# Shaping a minibinder for a DksA/TraR zinc finger protein

The target is a DksA/TraR C4-type zinc finger domain-containing protein from the Patescibacteria group.

Target sequence: MAFDEYKKILEEEKTKLETELAQIAHKNPKDPSDWEPKAPDMNPMMSDQSEMADVFEEMEIQAGLEYQLEERHKKVSAALKRIEDGAYGICSVCKKPIEEKRLKANPIAKNCIKHAVK

Starting minibinder, 93 residues: GGGSPAEDAVKAKKVIRMIRSILKGLEKGEKLTAAEMIAKLKAVVDGLPEKHKVLAKLFPEAKENISVKTPAQREIAFKYYLNVILDALEASQ

Predicted complex (target, then binder):
Amino acid sequence: MAFDEYKKILEEEKTKLETELAQIAHKNPKDPSDWEPKAPDMNPMMSDQSEMADVFEEMEIQAGLEYQLEERHKKVSAALKRIEDGAYGICSVCKKPIEEKRLKANPIAKNCIKHAVK
Amino acid sequence: GGGSPAEDAVKAKKVIRMIRSILKGLEKGEKLTAAEMIAKLKAVVDGLPEKHKVLAKLFPEAKENISVKTPAQREIAFKYYLNVILDALEASQ
């Protein structure tokens, strides 16, 4: 099975994720695989608890999005490393090939369908 | 879990009909948003008989894959997860 198609898909997704993360987060300079959320713009004249509650709610929404994007970025990067290492497309549990339809639907899959539901 | 074999069979037949209806709509050119696909897949997994409840473990990965993909790619993923569930239910009939 030629994995070049999946590598291209994963590289494109990684680039898209990095672009999205750069808009709402910063890379941790001490851990390049870790991203820290950017604070939303804050009114420096804030003195109203209602305004502060709105800012905190927005920060929670942005942190949730950052977490989801960062987790996906980790999974995409790991899949690319498995391609580089020659381990891509092999179930981590049973060591048998992962079904092609599964890889087409989910290129980050580490397990075959049998072990994905156990 | 509760659920007699007869109750599981009724639930399985209902979910099979639901999946077949969704797939037939797609074959006829129905276009679904990512949110609609996720909602339909959730309805499918929520209706699963007790014997097949483990298939609900696929829902988080399916939601993620449907959410991050282009329209054409998300339809491929949506059909894949529906067919995985459909095949498992039909094998037990």

The target site combines basic residues (R72, K75, K101, R102), a polar loop residue (N106) and hydrophobic side chains (A105, I113, V117). The binder faces it with helices 3 and 4 and the loop between them.

All structures and binding outcomes here are computed predictions, not measurements. Each candidate is made from, and compared with, the best design so far, called the working design.

## K57T+E61D

Q: What is the predicted binding consequence of K57T+E61D?

A: Decline, and a large one. On binder helix 3, K57 rests against target V117, while E61 forms a salt bridge with target R102 and a hydrogen bond to target N106. With both shortened, the binder has no reliable placement. Lost reach is a plausible cause, though neither mutation is isolated.

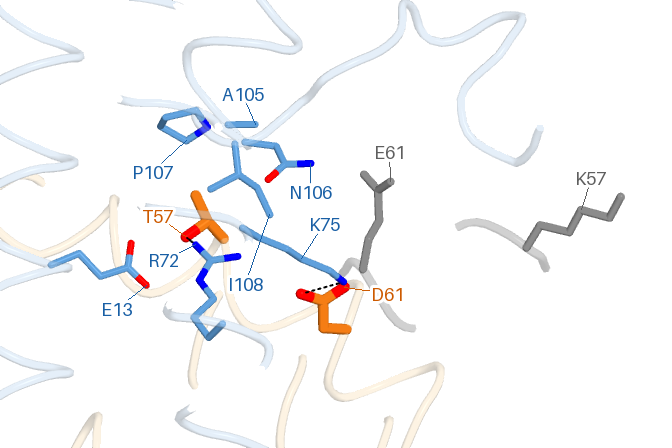
K57T+E61D, with old side chains in gray, new ones in orange and target residues, including R72 and N106, in blue. In every panel, a dashed line is a polar contact in that particular model; the text follows the consensus of the predictions, so the two can differ.

## K69Y+Y80W

Q: How does modelled binding shift, if at all, with K69Y+Y80W?

A: It shifts sharply downward. The binder's loop residue K69 sits near the like charge of target R72, and Y80 on helix 4 lies against target K101, R102 and A105. The candidate finds no convincing bound arrangement. Tryptophan may be too bulky here, but K69Y could also contribute.

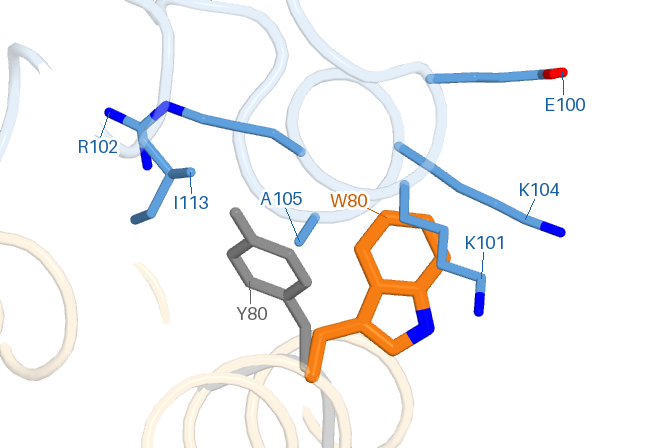
Y80W laid onto the earlier pose, beside target K101, R102 and A105.

## K57L

Q: What's the predicted binding verdict on K57L?

A: Unfavorable: much weaker expected binding. Leucine looks like a natural partner for target V117, which the binder's K57 touches, yet the docking becomes uncertain. Lysine's length or charged tip may matter beyond that hydrophobic contact.

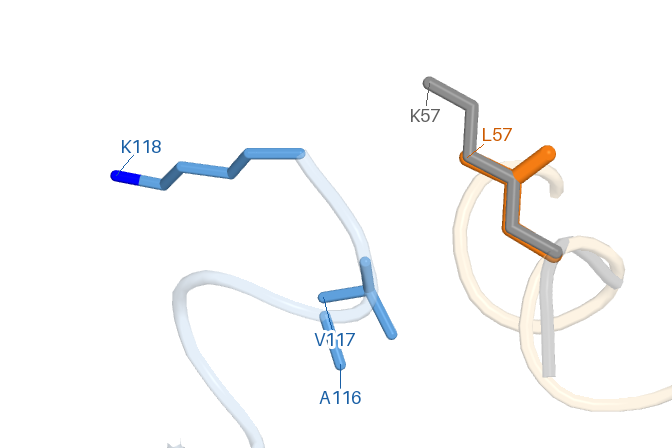
K57L on the earlier pose, with target A116, V117 and K118.

## Q73R

Q: Which word describes the computed effect of Q73R on binding?

A: Improvement. On binder helix 4, Q73 has no lasting target contact, whereas arginine reaches target I9 and the binder repositions. The longer side chain probably supplies extra packing surface. Q73R enters the working design.

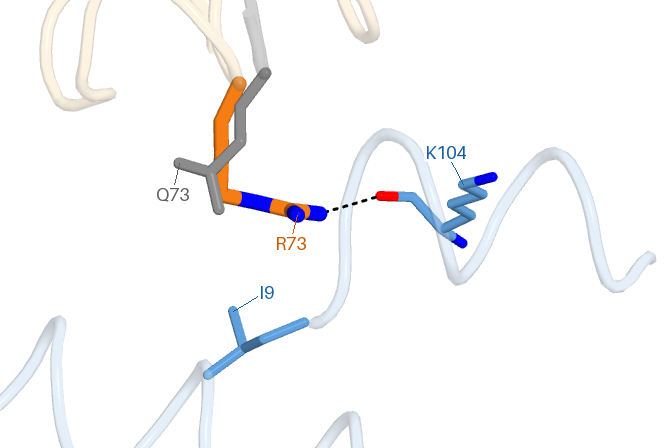
Q73R with target I9 and K104.

## E61R+A77M

Q: Does E61R+A77M move predicted binding either way?

A: It moves far downward. The binder's E61 pairs with target R102, and A77 on helix 4 only grazes target A105. After mutation, no dependable pose emerges. Arginine probably turns attraction to target R102 into repulsion, and methionine may crowd the surface, but their effects cannot be separated.

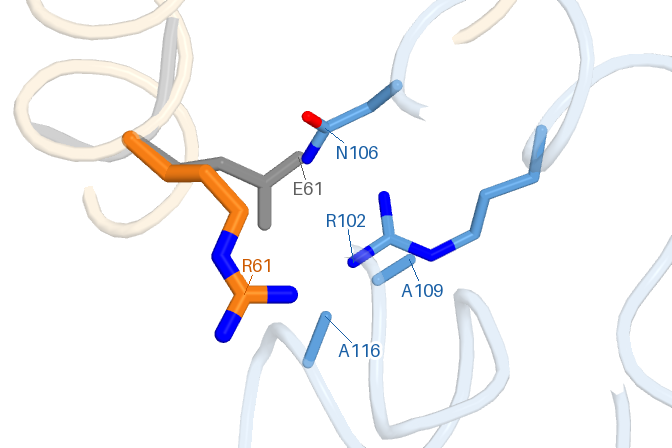
E61R overlaid on the earlier pose, near target R102 and N106.

## Y80M

Q: What's the computed verdict on Y80M?

A: Unfavorable: far weaker predicted binding. The binder's tyrosine spans target K101, R102 and A105, and with methionine the complex is poorly defined. A flexible chain apparently cannot replace this flat, hydroxyl-bearing ring, which suits the long stems of lysine and arginine.

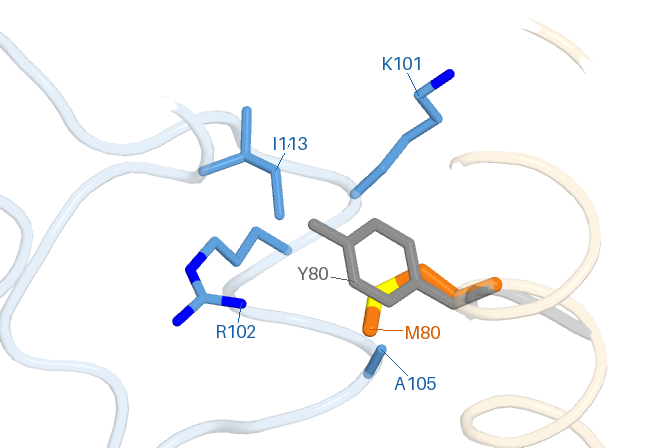
Y80M on the earlier pose, with target K101, R102, A105 and I113.

## E61N

Q: What is E61N expected to do to binding?

A: Decline, by a wide margin. The binder's E61 engages target R102 and N106, while the asparagine candidate cannot be placed reliably. Asparagine can hydrogen-bond, but it is shorter and neutral, suggesting that this position needs glutamate's charge, its reach or both.

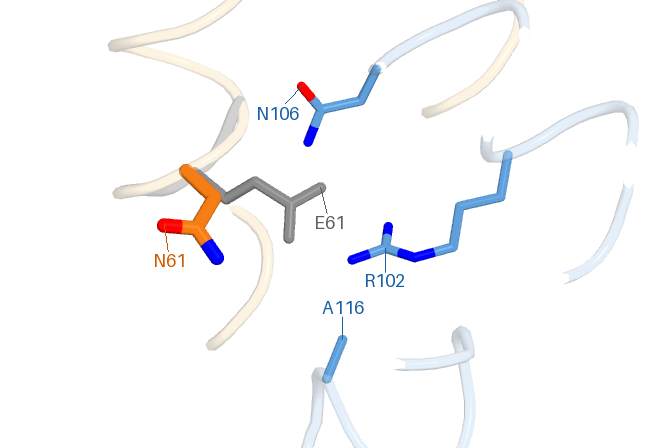
E61N set onto the earlier pose, beside target R102 and N106.

## N65S

Q: Which way, if any, does modelled binding shift with N65S?

A: It shifts downward. On binder helix 3, N65 hydrogen-bonds to target R72 and N106 and nestles against the latter. Serine instead bonds to target Q62 in an altered pose, where binder K69 gains a salt bridge with target D54. Serine may be too short to link the original partners, and the new contacts apparently do not compensate.

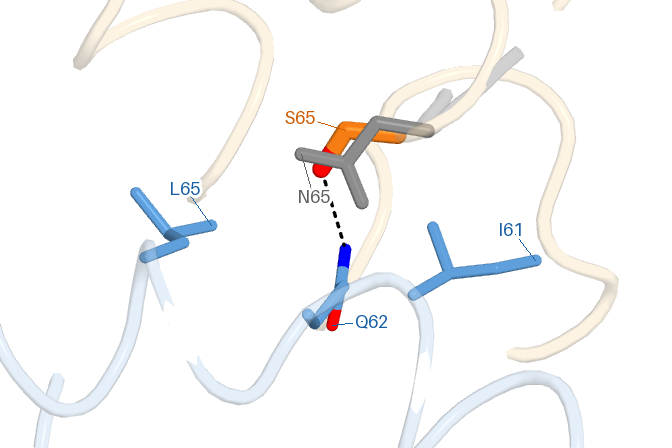
N65S with target I61, Q62 and L65, the old binder laid onto the new pose.

## N65Q+D87E

Q: What's the predicted verdict on N65Q+D87E?

A: Favorable: stronger modelled binding. The binder's Q65 keeps the hydrogen bonds to target R72 and N106, and the packing against N106, as the pose adjusts. Binder residue 87 has no persistent target contact in either form. A longer amide might reach the same partners more comfortably, but the contacts do not establish which mutation helps. Both are carried forward.

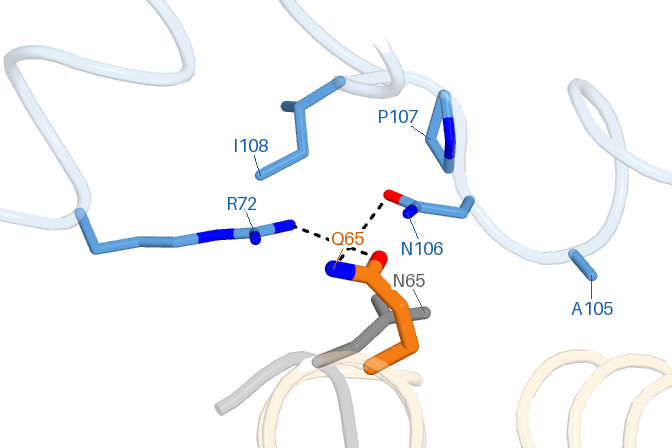
N65Q with target R72, N106 and P107.

## M37K+V54P

Q: Which word sums up the predicted binding consequence of M37K+V54P?

A: Improvement. Binder residue 37, on helix 2, makes no steady contact before or after. On helix 3, V54 leans on target V117, which proline only brushes.

Elsewhere, binder K69 and R73 gain salt bridges with target E20 and E13, respectively, although R73 also nears the positive target R72. Binder V68 and A77 lose their packing against target R72 and A105, and binder K69 loses a hydrogen bond to the backbone of target A105. The new charge pairs may outweigh these costs, an indirect effect attributable to neither mutation alone. Both join the working design.

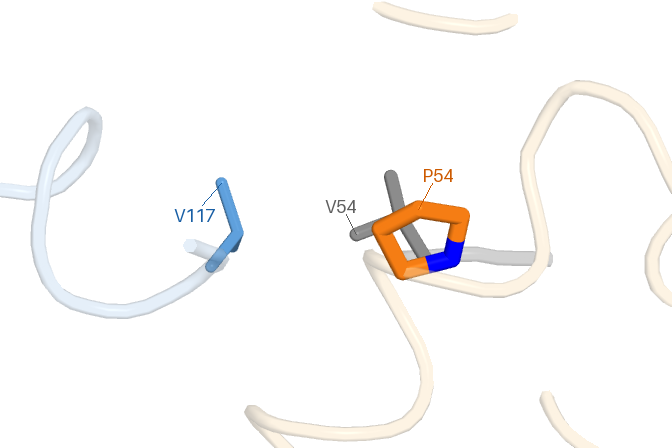
V54P beside target V117.

## E64K+Y80Q

Q: How does computed binding respond to E64K+Y80Q?

A: It falls steeply. On binder helix 3, E64 forms salt bridges with target R72 and K75, while Y80 covers the patch around target R102. No trustworthy pose remains. Lysine would face two positive charges and glutamine lacks the ring, so either could be responsible.

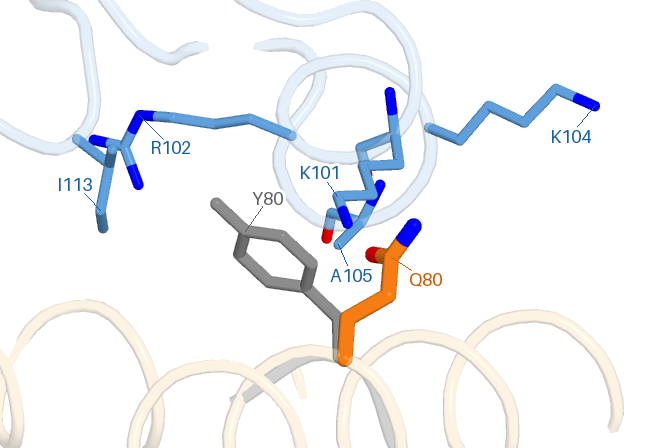
Y80Q on the earlier pose, near target K101, R102 and A105.

## I76W+Y80K

Q: What's the modelled verdict on I76W+Y80K?

A: Unfavorable: much weaker predicted binding. On binder helix 4, I76 sits against target K104 and A105, next to the patch under binder Y80. The candidate has no well-defined docking. Tryptophan may overfill its space, and lysine may be repelled by the basic surroundings.

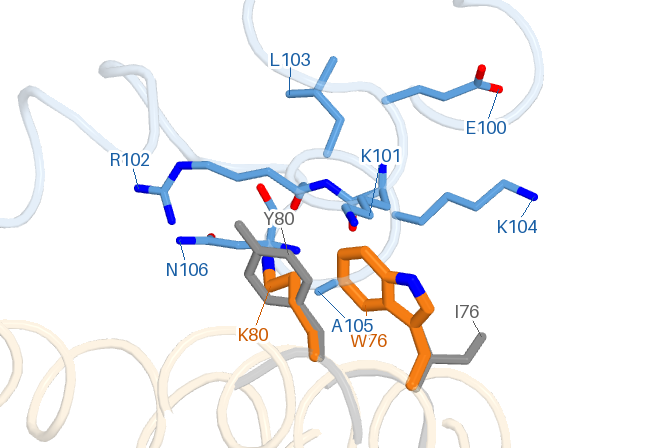
I76W+Y80K laid onto the earlier pose, with target K101, R102, K104 and A105.

## K57W+E61D

Q: What binding change is predicted for K57W+E61D?

A: Decline, a severe one. In the working design, K57 lies along target V117 and K118 and hydrogen-bonds to the latter's backbone, while E61 holds target R102 and N106. The candidate's placement is unresolved. Tryptophan lacks lysine's flexible, charged tip, and aspartate may fall short of its partners despite keeping the charge.

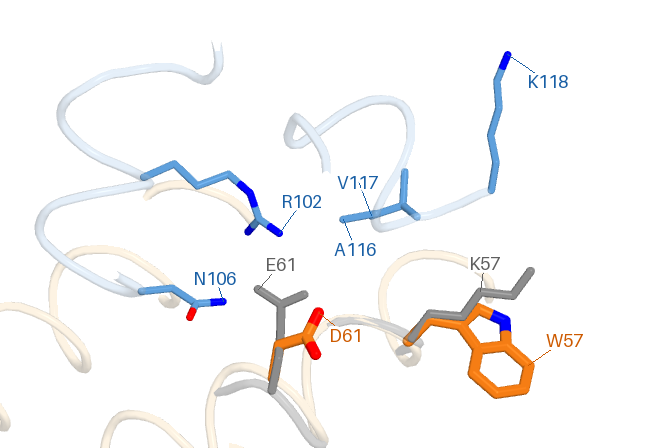
K57W+E61D on the earlier pose, with target R102, N106, V117 and K118.

## K57V

Q: Can you say how predicted binding shifts, if at all, with K57V?

A: It shifts far downward. Valine still touches target V117 but loses both the packing and the backbone hydrogen bond with target K118. Binder Y81 also loses its hydrogen bond to target N106. Together with K57L, this suggests that a hydrophobic side chain cannot replace lysine's reach and polar end.

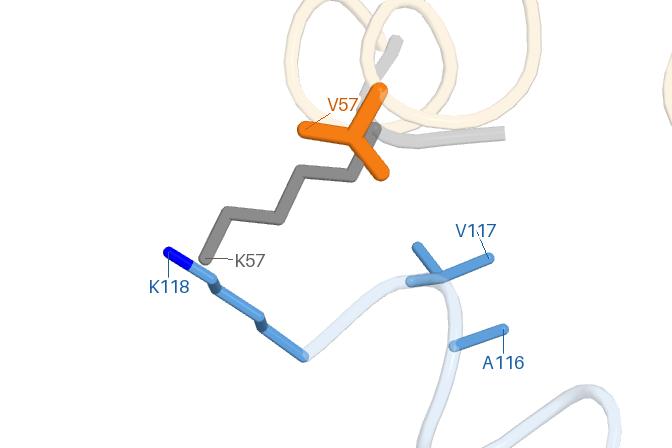
K57V with target A116, V117 and K118.

## Q65E+K69D

Q: What's the computed verdict on Q65E+K69D?

A: Indifferent: no real change in predicted binding. Binder residue 65 trades hydrogen bonds to target R72 and N106 for a salt bridge with R72, still resting against N106. Binder residue 69 gives up its salt bridge with target E20 and merely skims target K16. Binder E64 moves its packing from target R72 to K75, and binder I76 leaves target K104. Gains and losses may cancel, and the working design stays as it is.

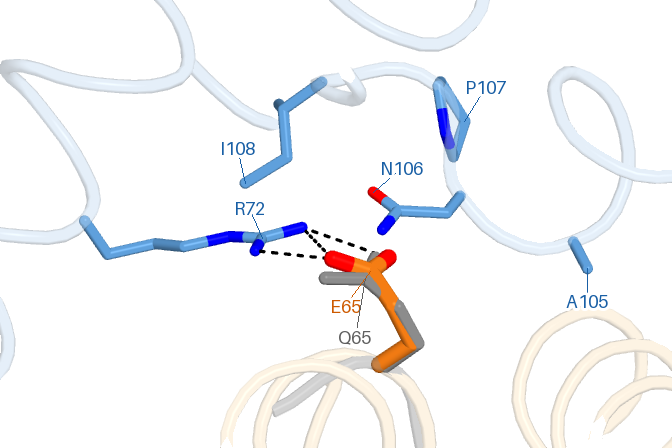
Q65E with target R72 and N106.

## A77I

Q: Which word captures the expected effect of A77I on binding?

A: Decline. Isoleucine packs against target A105, which alanine hardly reaches. However, binder I76 loses contact with target K104. Binder R73 hydrogen-bonds to that residue's backbone and escapes the like charge of target R72, but gives up its salt bridge with target E13. The added bulk seems to cost the neighbors more than it gains locally.

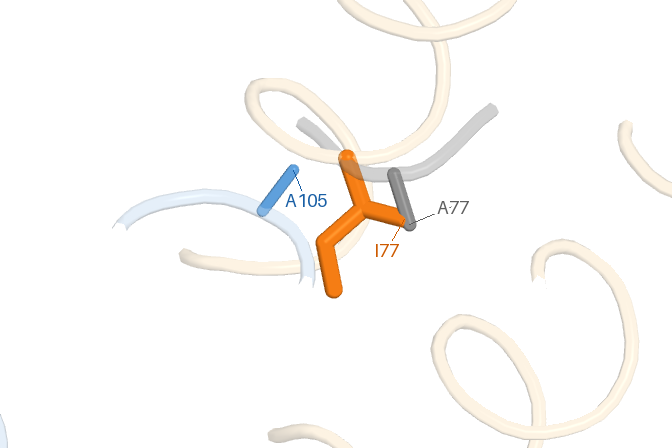
A77I beside target A105.

## L58F+Y80H

Q: Where does modelled binding go with L58F+Y80H?

A: It goes sharply downward. On binder helix 3, L58 fits against target I113 and V117, while Y80 meets target K101, R102 and A105. No credible bound arrangement follows the mutations. Phenylalanine may crowd the hydrophobic patch, or histidine's smaller ring may cover too little.

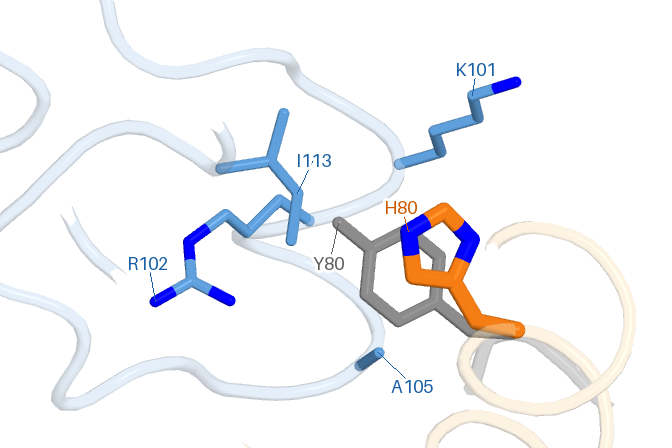
Y80H overlaid on the earlier pose, with target K101, R102, A105 and I113.

## Y80T+Y81Q

Q: What's the predicted verdict on Y80T+Y81Q?

A: Unfavorable: far weaker expected binding. Binder Y80 packs around target R102, and binder Y81 hydrogen-bonds to target N106. Without the two tyrosines, the pose is uncertain. Threonine probably offers too little surface, and glutamine may miss the hydrogen bond, though their shares are unknown.

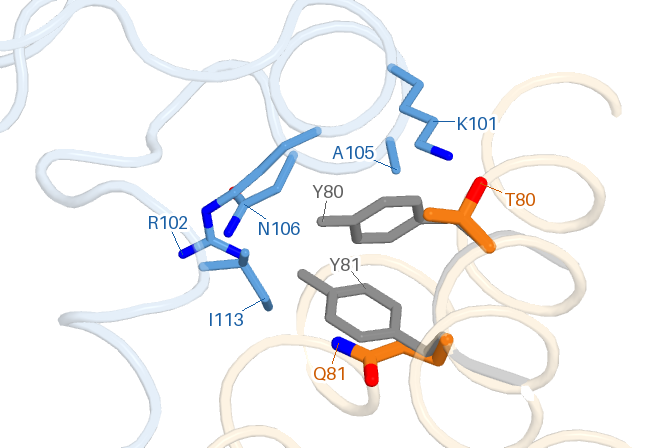
Y80T+Y81Q on the earlier pose, with target K101, R102, A105 and N106.

## M37K+V54P+N65Q+Q73R+D87E

The best design overall carries these mutations and is predicted to bind far better than the start, with a confidently modelled interface.

Final sequence: GGGSPAEDAVKAKKVIRMIRSILKGLEKGEKLTAAEKIAKLKAVVDGLPEKHKPLAKLFPEAKEQISVKTPARREIAFKYYLNVILEALEASQ

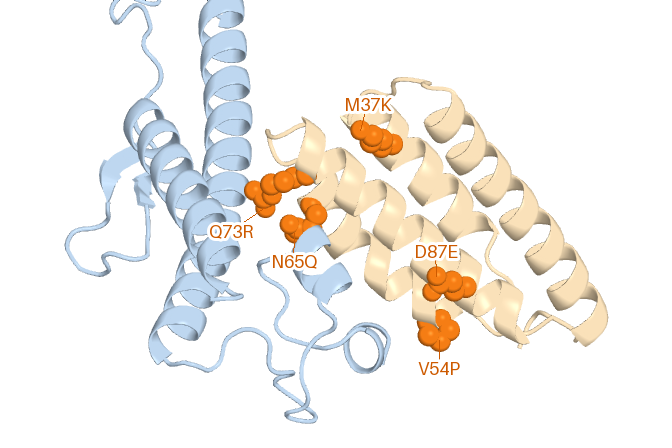
The whole final complex, with the target in pale blue, the binder in pale orange and side chains that differ from the start as orange spheres.

## What this target wants from a binder

On binder helix 3, the predictions favor lysine at 57 to reach target V117 and K118, and glutamate at 61 for target R102 and N106. On helix 4, they favor tyrosine at 80 against target K101, R102 and A105. Single mutations support all three. Binder L58 and I76 add hydrophobic packing, E64 pairs with target R72 and K75, and Y81 bonds to target N106, though these are only mutated in pairs. Binder V84, against target I113, is untested.

Binder position 65 suits a polar side chain long enough to meet target R72 and N106. Arginine at 73 is favored, reaching target I9 and E13, while the salt bridge from binder K69 to target E20 appears exchangeable.

The predictions disfavor hydrophobic replacements at binder position 57, serine at 65, extra bulk at 77 and every tested substitute for E61 or Y80. Positive charge at binder positions 61, 64 or 80, facing the basic target surface, also looks best avoided, though that evidence comes from paired mutations.